The site on this target, a CheW-like domain-containing protein from a Gammaproteobacteria bacterium, posed a problem of mixed chemistry. Its strands and loops set nonpolar side chains among acids, bases and exposed backbone. A binder had to cover the greasy parts while making up for any water it displaced from the polar ones. All structures and binding outcomes here came from computational prediction, and none was measured.

Target: MLLLLFRVGDERYGLEASQVVEVAPLVCLKMIPQTPDYIAGLFDYRGCPVPVIDLCRLSSEQSCKVCMTSRIIIVNYGAENGQRKILGLLAEQVTETVKQDPAALISSDISITAAPWLGDFVKDSEGMLQLIDVDGLLPKMLRTSLFSAAS

Starting binder, a 90-residue minibinder: GDVDFKLFDNYDEAIEFIENSGLYDDFKDFLDEEKDDDDVSYMLDIFRSDDSYLFILSAVKGNRHLGSSEVYVSKDDDDYKDIVRKIQEQ

Structure prediction before any mutation:
């Protein structure tokens, strides 16, 4: 499987390329009042507003650094009702891809964790690579607010 | 050294770099979509792997992302070595 690699703080993360719609430059986002701090704002994607999660802020108290290799990774996101939406992920050092053997995946037993977006691990020559489960990124109440179920 | 991305203020800068890299046929249709708009800028992202490169060309106007196009080049492609060399030389 092909993985898009990036960083959240000092830690290495990956996404399956099949979940990625586009990788976009970081531009100024429109703030959404009264959302959690890890909601970075709205990204203007071809004239359509797309909510963006700051993965650094989601994982810690620190926002992603604004640097030349920071990107918005646009992903397919499944709502509870099976409707596909798109979601932006702000991450650091979005500069690499890797082909990974599915047999190298290390299952994570995270049934009790407060971080449902954390998927399996991959161990490589640089250490541990944490995969992101995109469907675990948003609490139910926030999904309704951001994606409007009454549309 | 290695380059992870290139920024272009306009169509003329983007098309010049893309042509000199051997990627013109891959990106010409995308570049032509906004070629007459002087306010559109471009970013070429260069994603490396052991045996391949993924190029993503994005178009932006102010804070609006207009779209992107991608090209995957592997070592099995006839033009791989030439494209990689030209990218590294620029």
């Amino acid at each position: 499987m092909l993985l898009l690699l990036f960083r959240v703080g000092d830690e290495r993360y990956g996404l399956e390329a099949s979940q990625v719609v586009e990788v976009a430059p970081l531009v100024c986002l429109k703030m959404i009042p009264q959302t959690p701090d890890y909601i970075a704002g709205l990204f203007d994607y071809r004239g359509c507003p797309v909510p963006v999660i700051d993965l650094c802020r989601l994982s810690s108290e620190q926002s992603c650094k604004v640097c030349m290799t920071s990107r918005i990774i646009i992903v397919n996101y499944g709502a509870e009702n099976g409707q596909r939406k798109i979601l932006g992920l702000l991450a650091e050092q979005v500069t690499e891809t890797v082909k990974q053997d599915p047999a190298a995946l290390i299952s994570s037993d995270i049934s009790i964790t407060a971080a449902p977006w954390l998927g399996d691990f991959v161990k490589d020559s640089e250490g541990m690579l944490q995969l992101i489960d995109v469907d675990g990124l948003l609490p139910k109440m926030l999904r309704t607010s951001l994606f409007s179920a009454a549309s | 050294g290695d380059v992870d991305f290139k920024l272009f203020d306009n169509y003329d800068e983007a098309i010049e770099f893309i042509e000199n890299s051997g990627l013109y046929d891959d990106f010409k249709d995308f570049l032509d979509e906004e070629k007459d708009d002087d306010d559109v800028s471009y970013m070429l992202d260069i994603f490396r792997s052991d045996d391949s490169y993924l190029f993503i060309l994005s178009a932006v106007k102010g804070n609006r992302h207009l779209g992107s196009s991608e090209v995957y080049v592997s070592k099995d492609d006839d033009d791989y070595k030439d494209i990689v060399r030209k990218i590294q030389e620029q």

Changes were always to the binder, and each mutant was made from the best design so far, called the parent.

## Mutant 1: S49D and R64K

With S49D and R64K together, predicted binding weakened greatly relative to the parent. Binder S49, in a loop, had only grazed target T97, while R64, on strand 4, had lain against target D44 and G47 and formed a salt bridge with D44. The mutant could not be placed reliably on the target, and neither change could be blamed alone. Both were dropped.

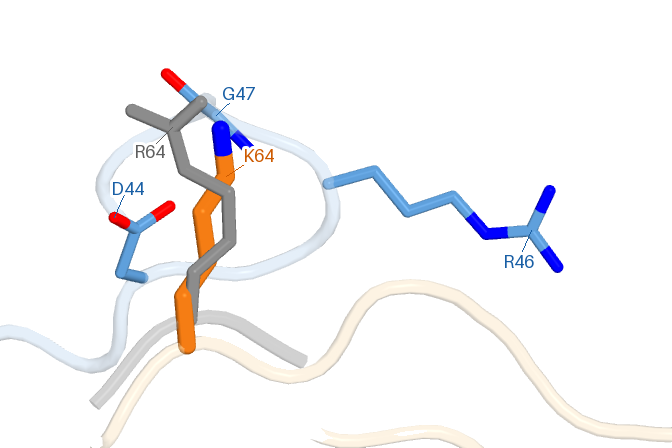
R64K laid onto the parent's pose near target D44, R46 and G47, with the old side chain gray, the new one orange and target residues blue. Throughout, dashed lines are the polar contacts of just the one model drawn; only those that persist from model to model count as bonds in the text.

## Mutant 2: D4P and F5Y

There was reason to expect that D4P with F5Y made binding stronger. Binder loop residue 4 still touched target T95, and residue 5, on strand 1, still met target M68 and T69. Elsewhere, binder N63 gained a hydrogen bond to the backbone of target C28. Proline may have stiffened the loop, but the two changes could not be separated. Both were carried forward.

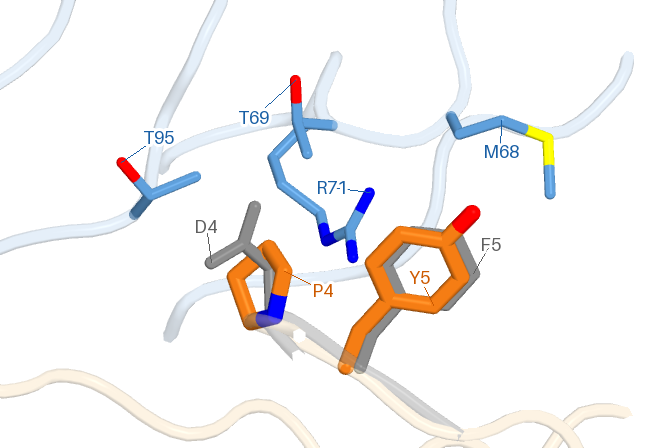
D4P and F5Y with target M68, T69, R71 and T95.

## Mutant 3: F47N

Of the parent and the F47N mutant, the better predicted binder was the parent, by far. Binder F47, on strand 2, had covered target L4, V23 and the stretch from V94 to T97. With asparagine, no dependable complex emerged. A small polar amide probably could not replace a broad ring on this largely nonpolar patch.

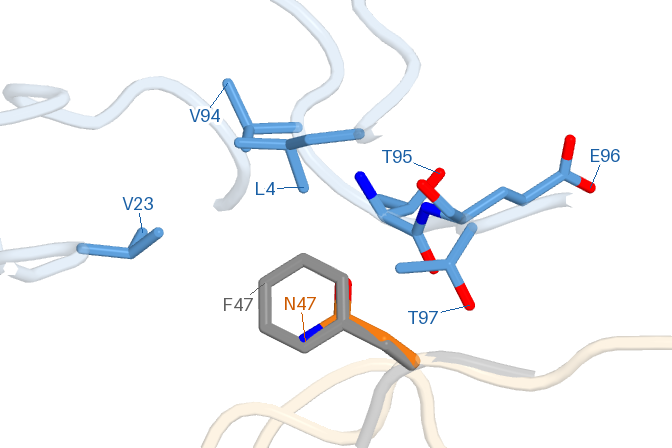
F47N laid onto the parent's pose, with target L4, V23 and V94 to T97.

## Mutant 4: S49V and S68A

Against the parent, S49V with S68A likely lost on binding. Binder residue 49 remained marginal to the interface. On strand 4, alanine at 68 still touched target E22 but lost both of serine's hydrogen bonds to it. Binder Y72 also lost its hydrogen bond to target K99, though R48 gained a backbone bond to target T97. The missing hydroxyl was a plausible cause, but was not isolated.

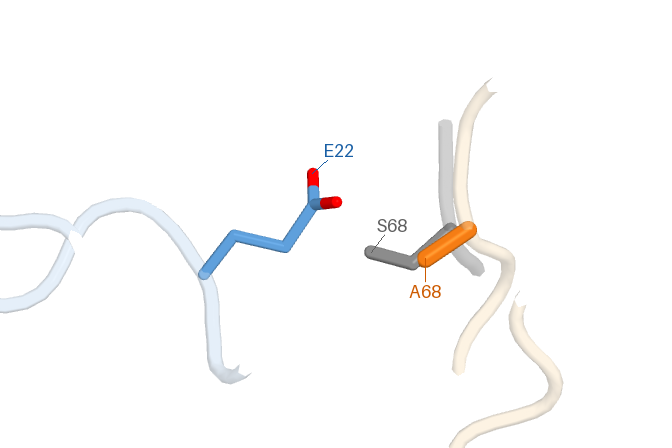
S68A beside target E22.

## Mutant 5: R64H

R64H left predicted binding far weaker than the parent's. Where binder R64 had reached target D44 and G47, the mutant gave no trustworthy arrangement to inspect. Histidine is shorter, more rigid and mostly neutral, but which difference mattered was unclear.

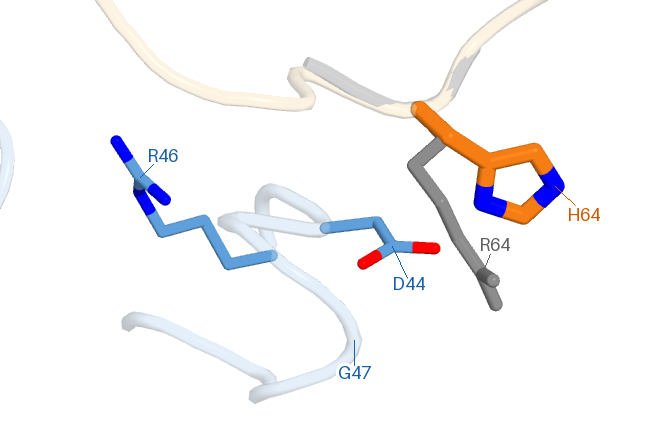
R64H with target D44, R46 and G47.

## Mutant 6: R48Y

R48Y was expected to make binding weaker. Binder R48, on strand 2, had brushed target T95, E96 and T97, whereas tyrosine held no lasting contact. Binder F47 also lost touch with target V23, and S68 lost its close packing with target E22. The ring may have disturbed how the sheet sat.

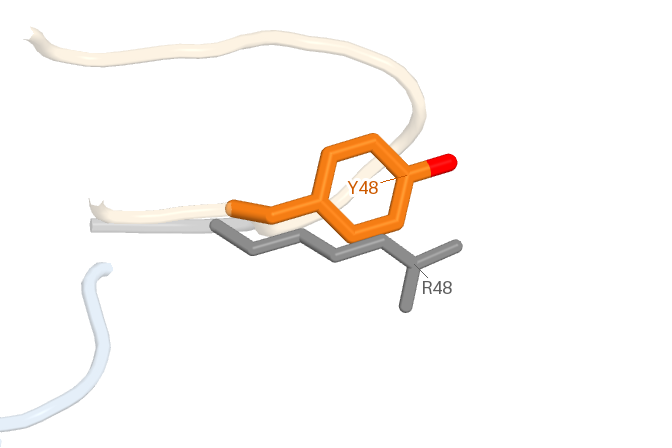
R48Y, with no target residue close enough to draw.

## Mutant 7: H65F

Between the parent and H65F, the predictions favored the mutant by a wide margin. Binder H65, on strand 4, had sat among target E22, A24, F43 and Y45, hydrogen bonding to E22. Phenylalanine gave up that bond but kept those neighbors, added target P25 and preserved the backbone bonds to target D44 and R46. Binder S68 packed less against E22. This mostly nonpolar pocket seemed to value a hydrophobic ring over a polar bond. H65F joined the parent.

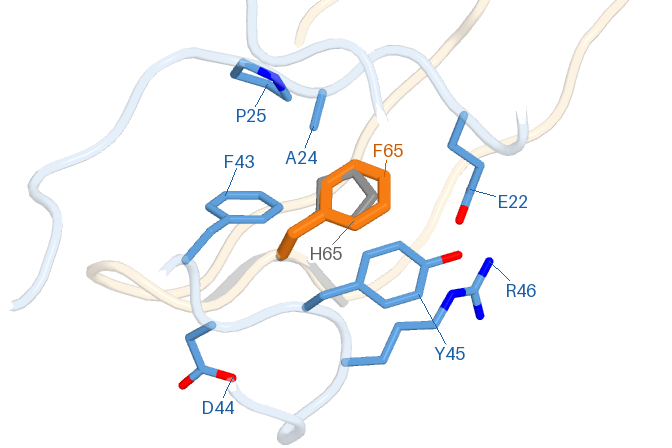
H65F among target E22, A24, P25 and F43 to R46.

## Mutant 8: S68T

S68T likely lost to the parent on binding. Threonine kept both of binder S68's hydrogen bonds to target E22, so the contacts did not explain the loss. Its extra methyl may have been awkward to accommodate.

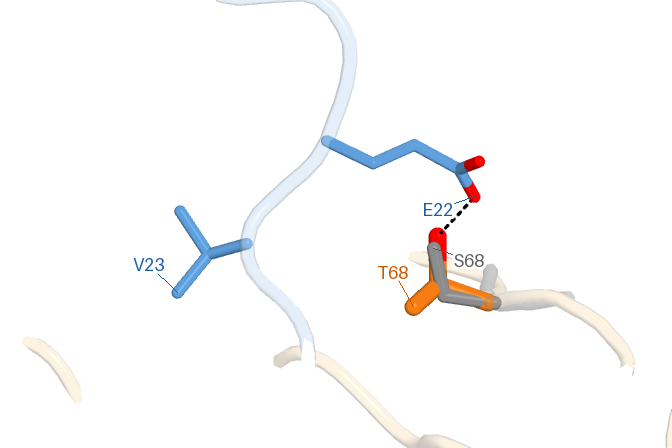
S68T beside target E22 and V23.

## Mutant 9: I56N

With I56N, predicted binding improved on the parent's. Binder I56, on strand 3, had only skimmed target V23, whereas asparagine formed a hydrogen bond to that residue's backbone. Satisfying an exposed backbone group apparently outweighed binder F47's lost contacts with target E96 and T97. I56N was kept.

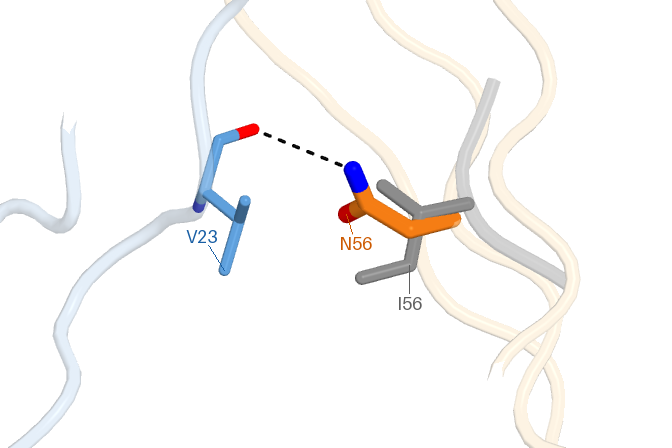
I56N beside target V23.

## Mutant 10: N56L

There were grounds to expect weaker binding from N56L. Leucine rested against target V23 but could not make the hydrogen bond that binder N56 had made. With both isoleucine and leucine behind asparagine, the position appeared to need a polar partner for the backbone, despite valine's greasy side chain.

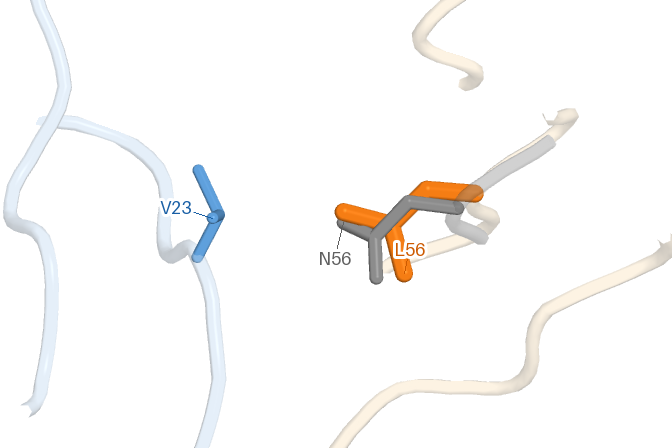
N56L beside target V23.

## Mutant 11: P4S

Of the parent and P4S, neither was the better predicted binder. Binder P4 had touched target T69 and T95, and serine retained only T95. Proline therefore seemed dispensable in this loop, although the tie left it in the parent.

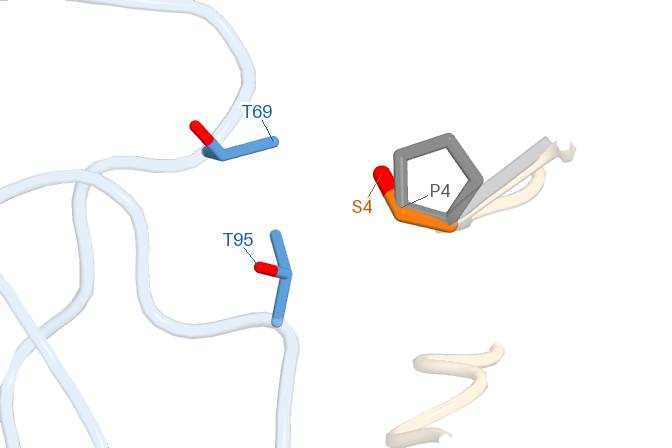
P4S with target T69 and T95.

## Mutant 12: I46Y

Against the parent, I46Y likely tied on binding. At this strand 2 position of the binder, both residues made only glancing contact with target T95, so the larger ring apparently found nothing more to cover. I46 stayed.

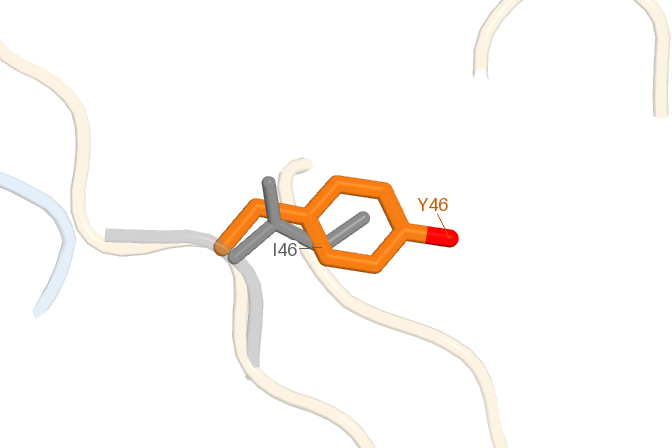
I46Y, with no target residue near enough to show.

## Mutant 13: R64Q

R64Q left predicted binding essentially unchanged. Glutamine still lay against target D44 but lost binder R64's salt bridge and its contact with target G47. The bridge thus seemed unnecessary, at least in a parent that now carried F65 and N56. R64 stayed.

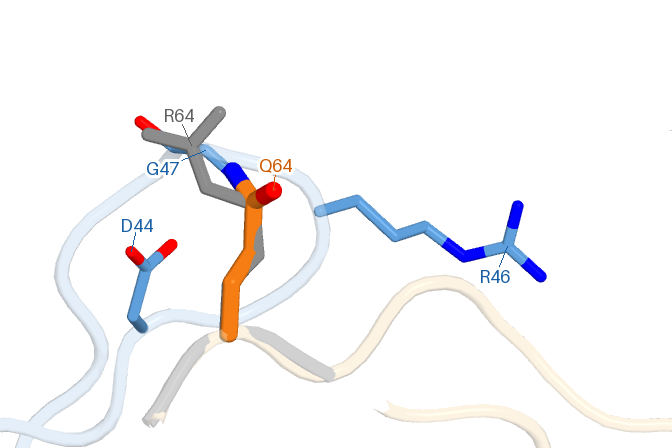
R64Q with target D44, R46 and G47.

## Mutant 14: F65R

F65R was expected to make binding much weaker. Binder F65 had filled the pocket of target E22, A24, P25, F43 and Y45, and with arginine the complex could not be modelled convincingly. Burying a charge among nonpolar groups probably cost more than nearby E22 could repay.

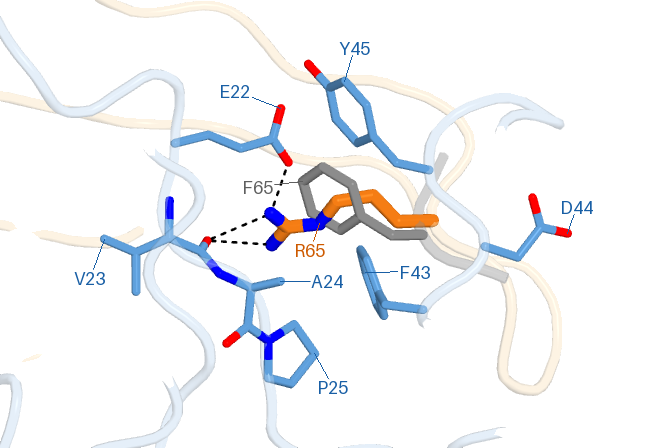
F65R with target E22 to P25 and F43 to Y45.

## Mutant 15: R64E

Between the parent and R64E, the predictions favored neither. Glutamate replaced the binder's salt bridge with a like charge near target D44, yet touched D44 and R46 and hydrogen bonded to the backbone of target G47. These contacts may have offset the repulsion. Lost positive charge alone thus looked a poor explanation for R64H; a flexible side chain, or the different parent, may have mattered more. R64 was retained.

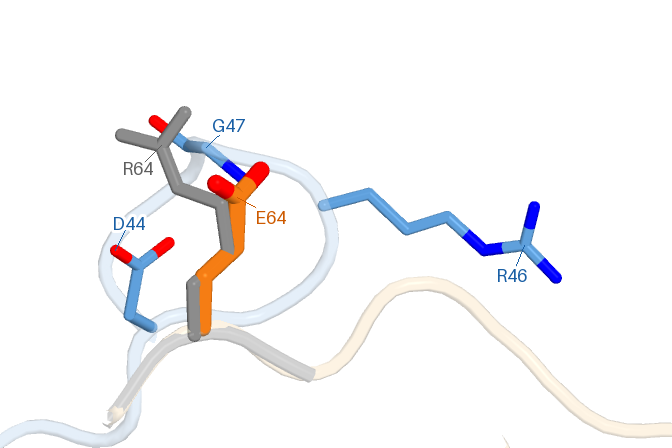
R64E with target D44, R46 and G47.

## Mutant 16: F65L

Against the parent, F65L likely lost on binding. Leucine kept the backbone bonds and the contacts with target A24, F43 and Y45, but did not reach E22 or P25. Binder S58 also lost target P25. Hydrophobicity alone seemed insufficient, with the larger, flat ring filling the pocket better.

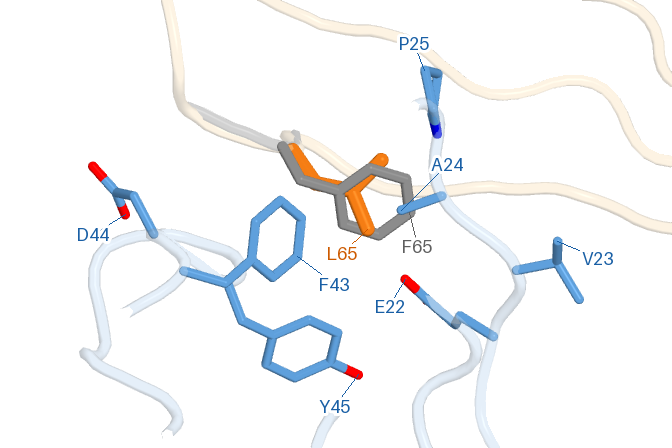
F65L with target E22 to P25 and F43 to Y45.

## Mutant 17: G67L

With G67L, predicted binding fell far below the parent's. Binder G67, on strand 4, had lightly touched target E22 and R46, and leucine grazed only R46. Binder S68 lost its backbone bond to target E22, and Y72 its bond to target K99. The added bulk probably pushed this part of the strand away.

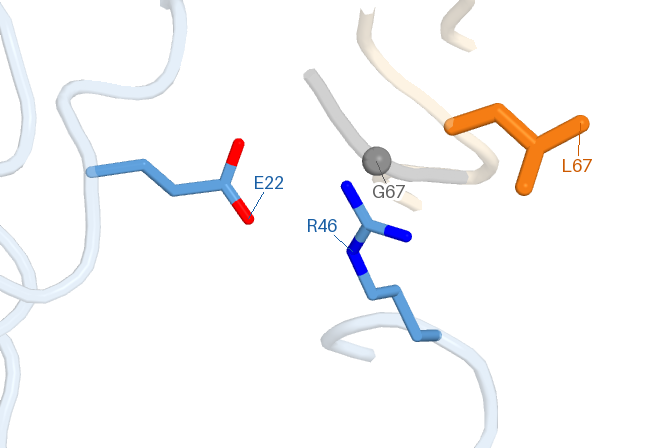
G67L with target E22 and R46.

## The best design

The best design carried D4P, F5Y, I56N and H65F. It was predicted to bind far better than the start, with a confidently modelled interface.

Final binder: GDVPYKLFDNYDEAIEFIENSGLYDDFKDFLDEEKDDDDVSYMLDIFRSDDSYLFNLSAVKGNRFLGSSEVYVSKDDDDYKDIVRKIQEQ

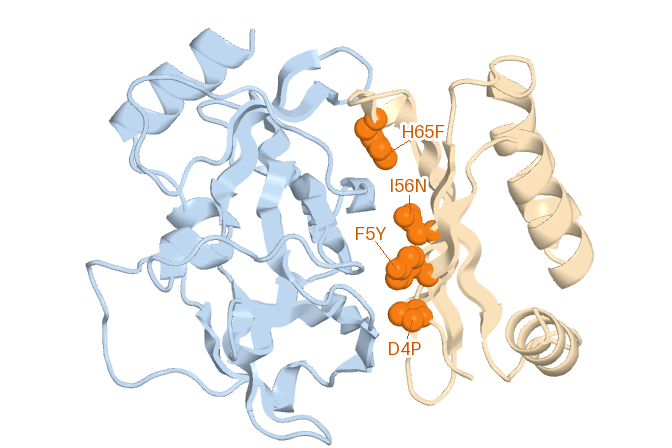
The final complex, with the target pale blue, the binder pale orange and the side chains that differ from the start as orange spheres.

## What this target wants

The predictions favored two aromatic anchors on the binder: F65 in the pocket around target A24, P25, F43 and Y45, and F47 over target V23, V94 and T95. Around them, they favored precise polar contacts, with N56 bonding to the backbone of target V23 and S68 to target E22. Backbone bonds from binder 65 to target D44 and R46, and from binder R48 to target T95 and T97, tied the strands together.

Binder P4 and Y5 helped as a pair near target M68, T69 and T95, though serine served equally at 4. Binder 46 accepted tyrosine, and 64 accepted glutamine or glutamate in the later parent. The binder's D45 salt bridge to target R71 and its M43 and V60 contacts with target P25 were present but untested.

The predictions argued against a small polar residue at binder 47, a positive charge or smaller side chain at 65, aliphatic residues at 56, tyrosine at 48 and histidine at 64. They also disfavored added bulk at 67 and 68, where glycine and serine appeared to let the strand lie close to the target.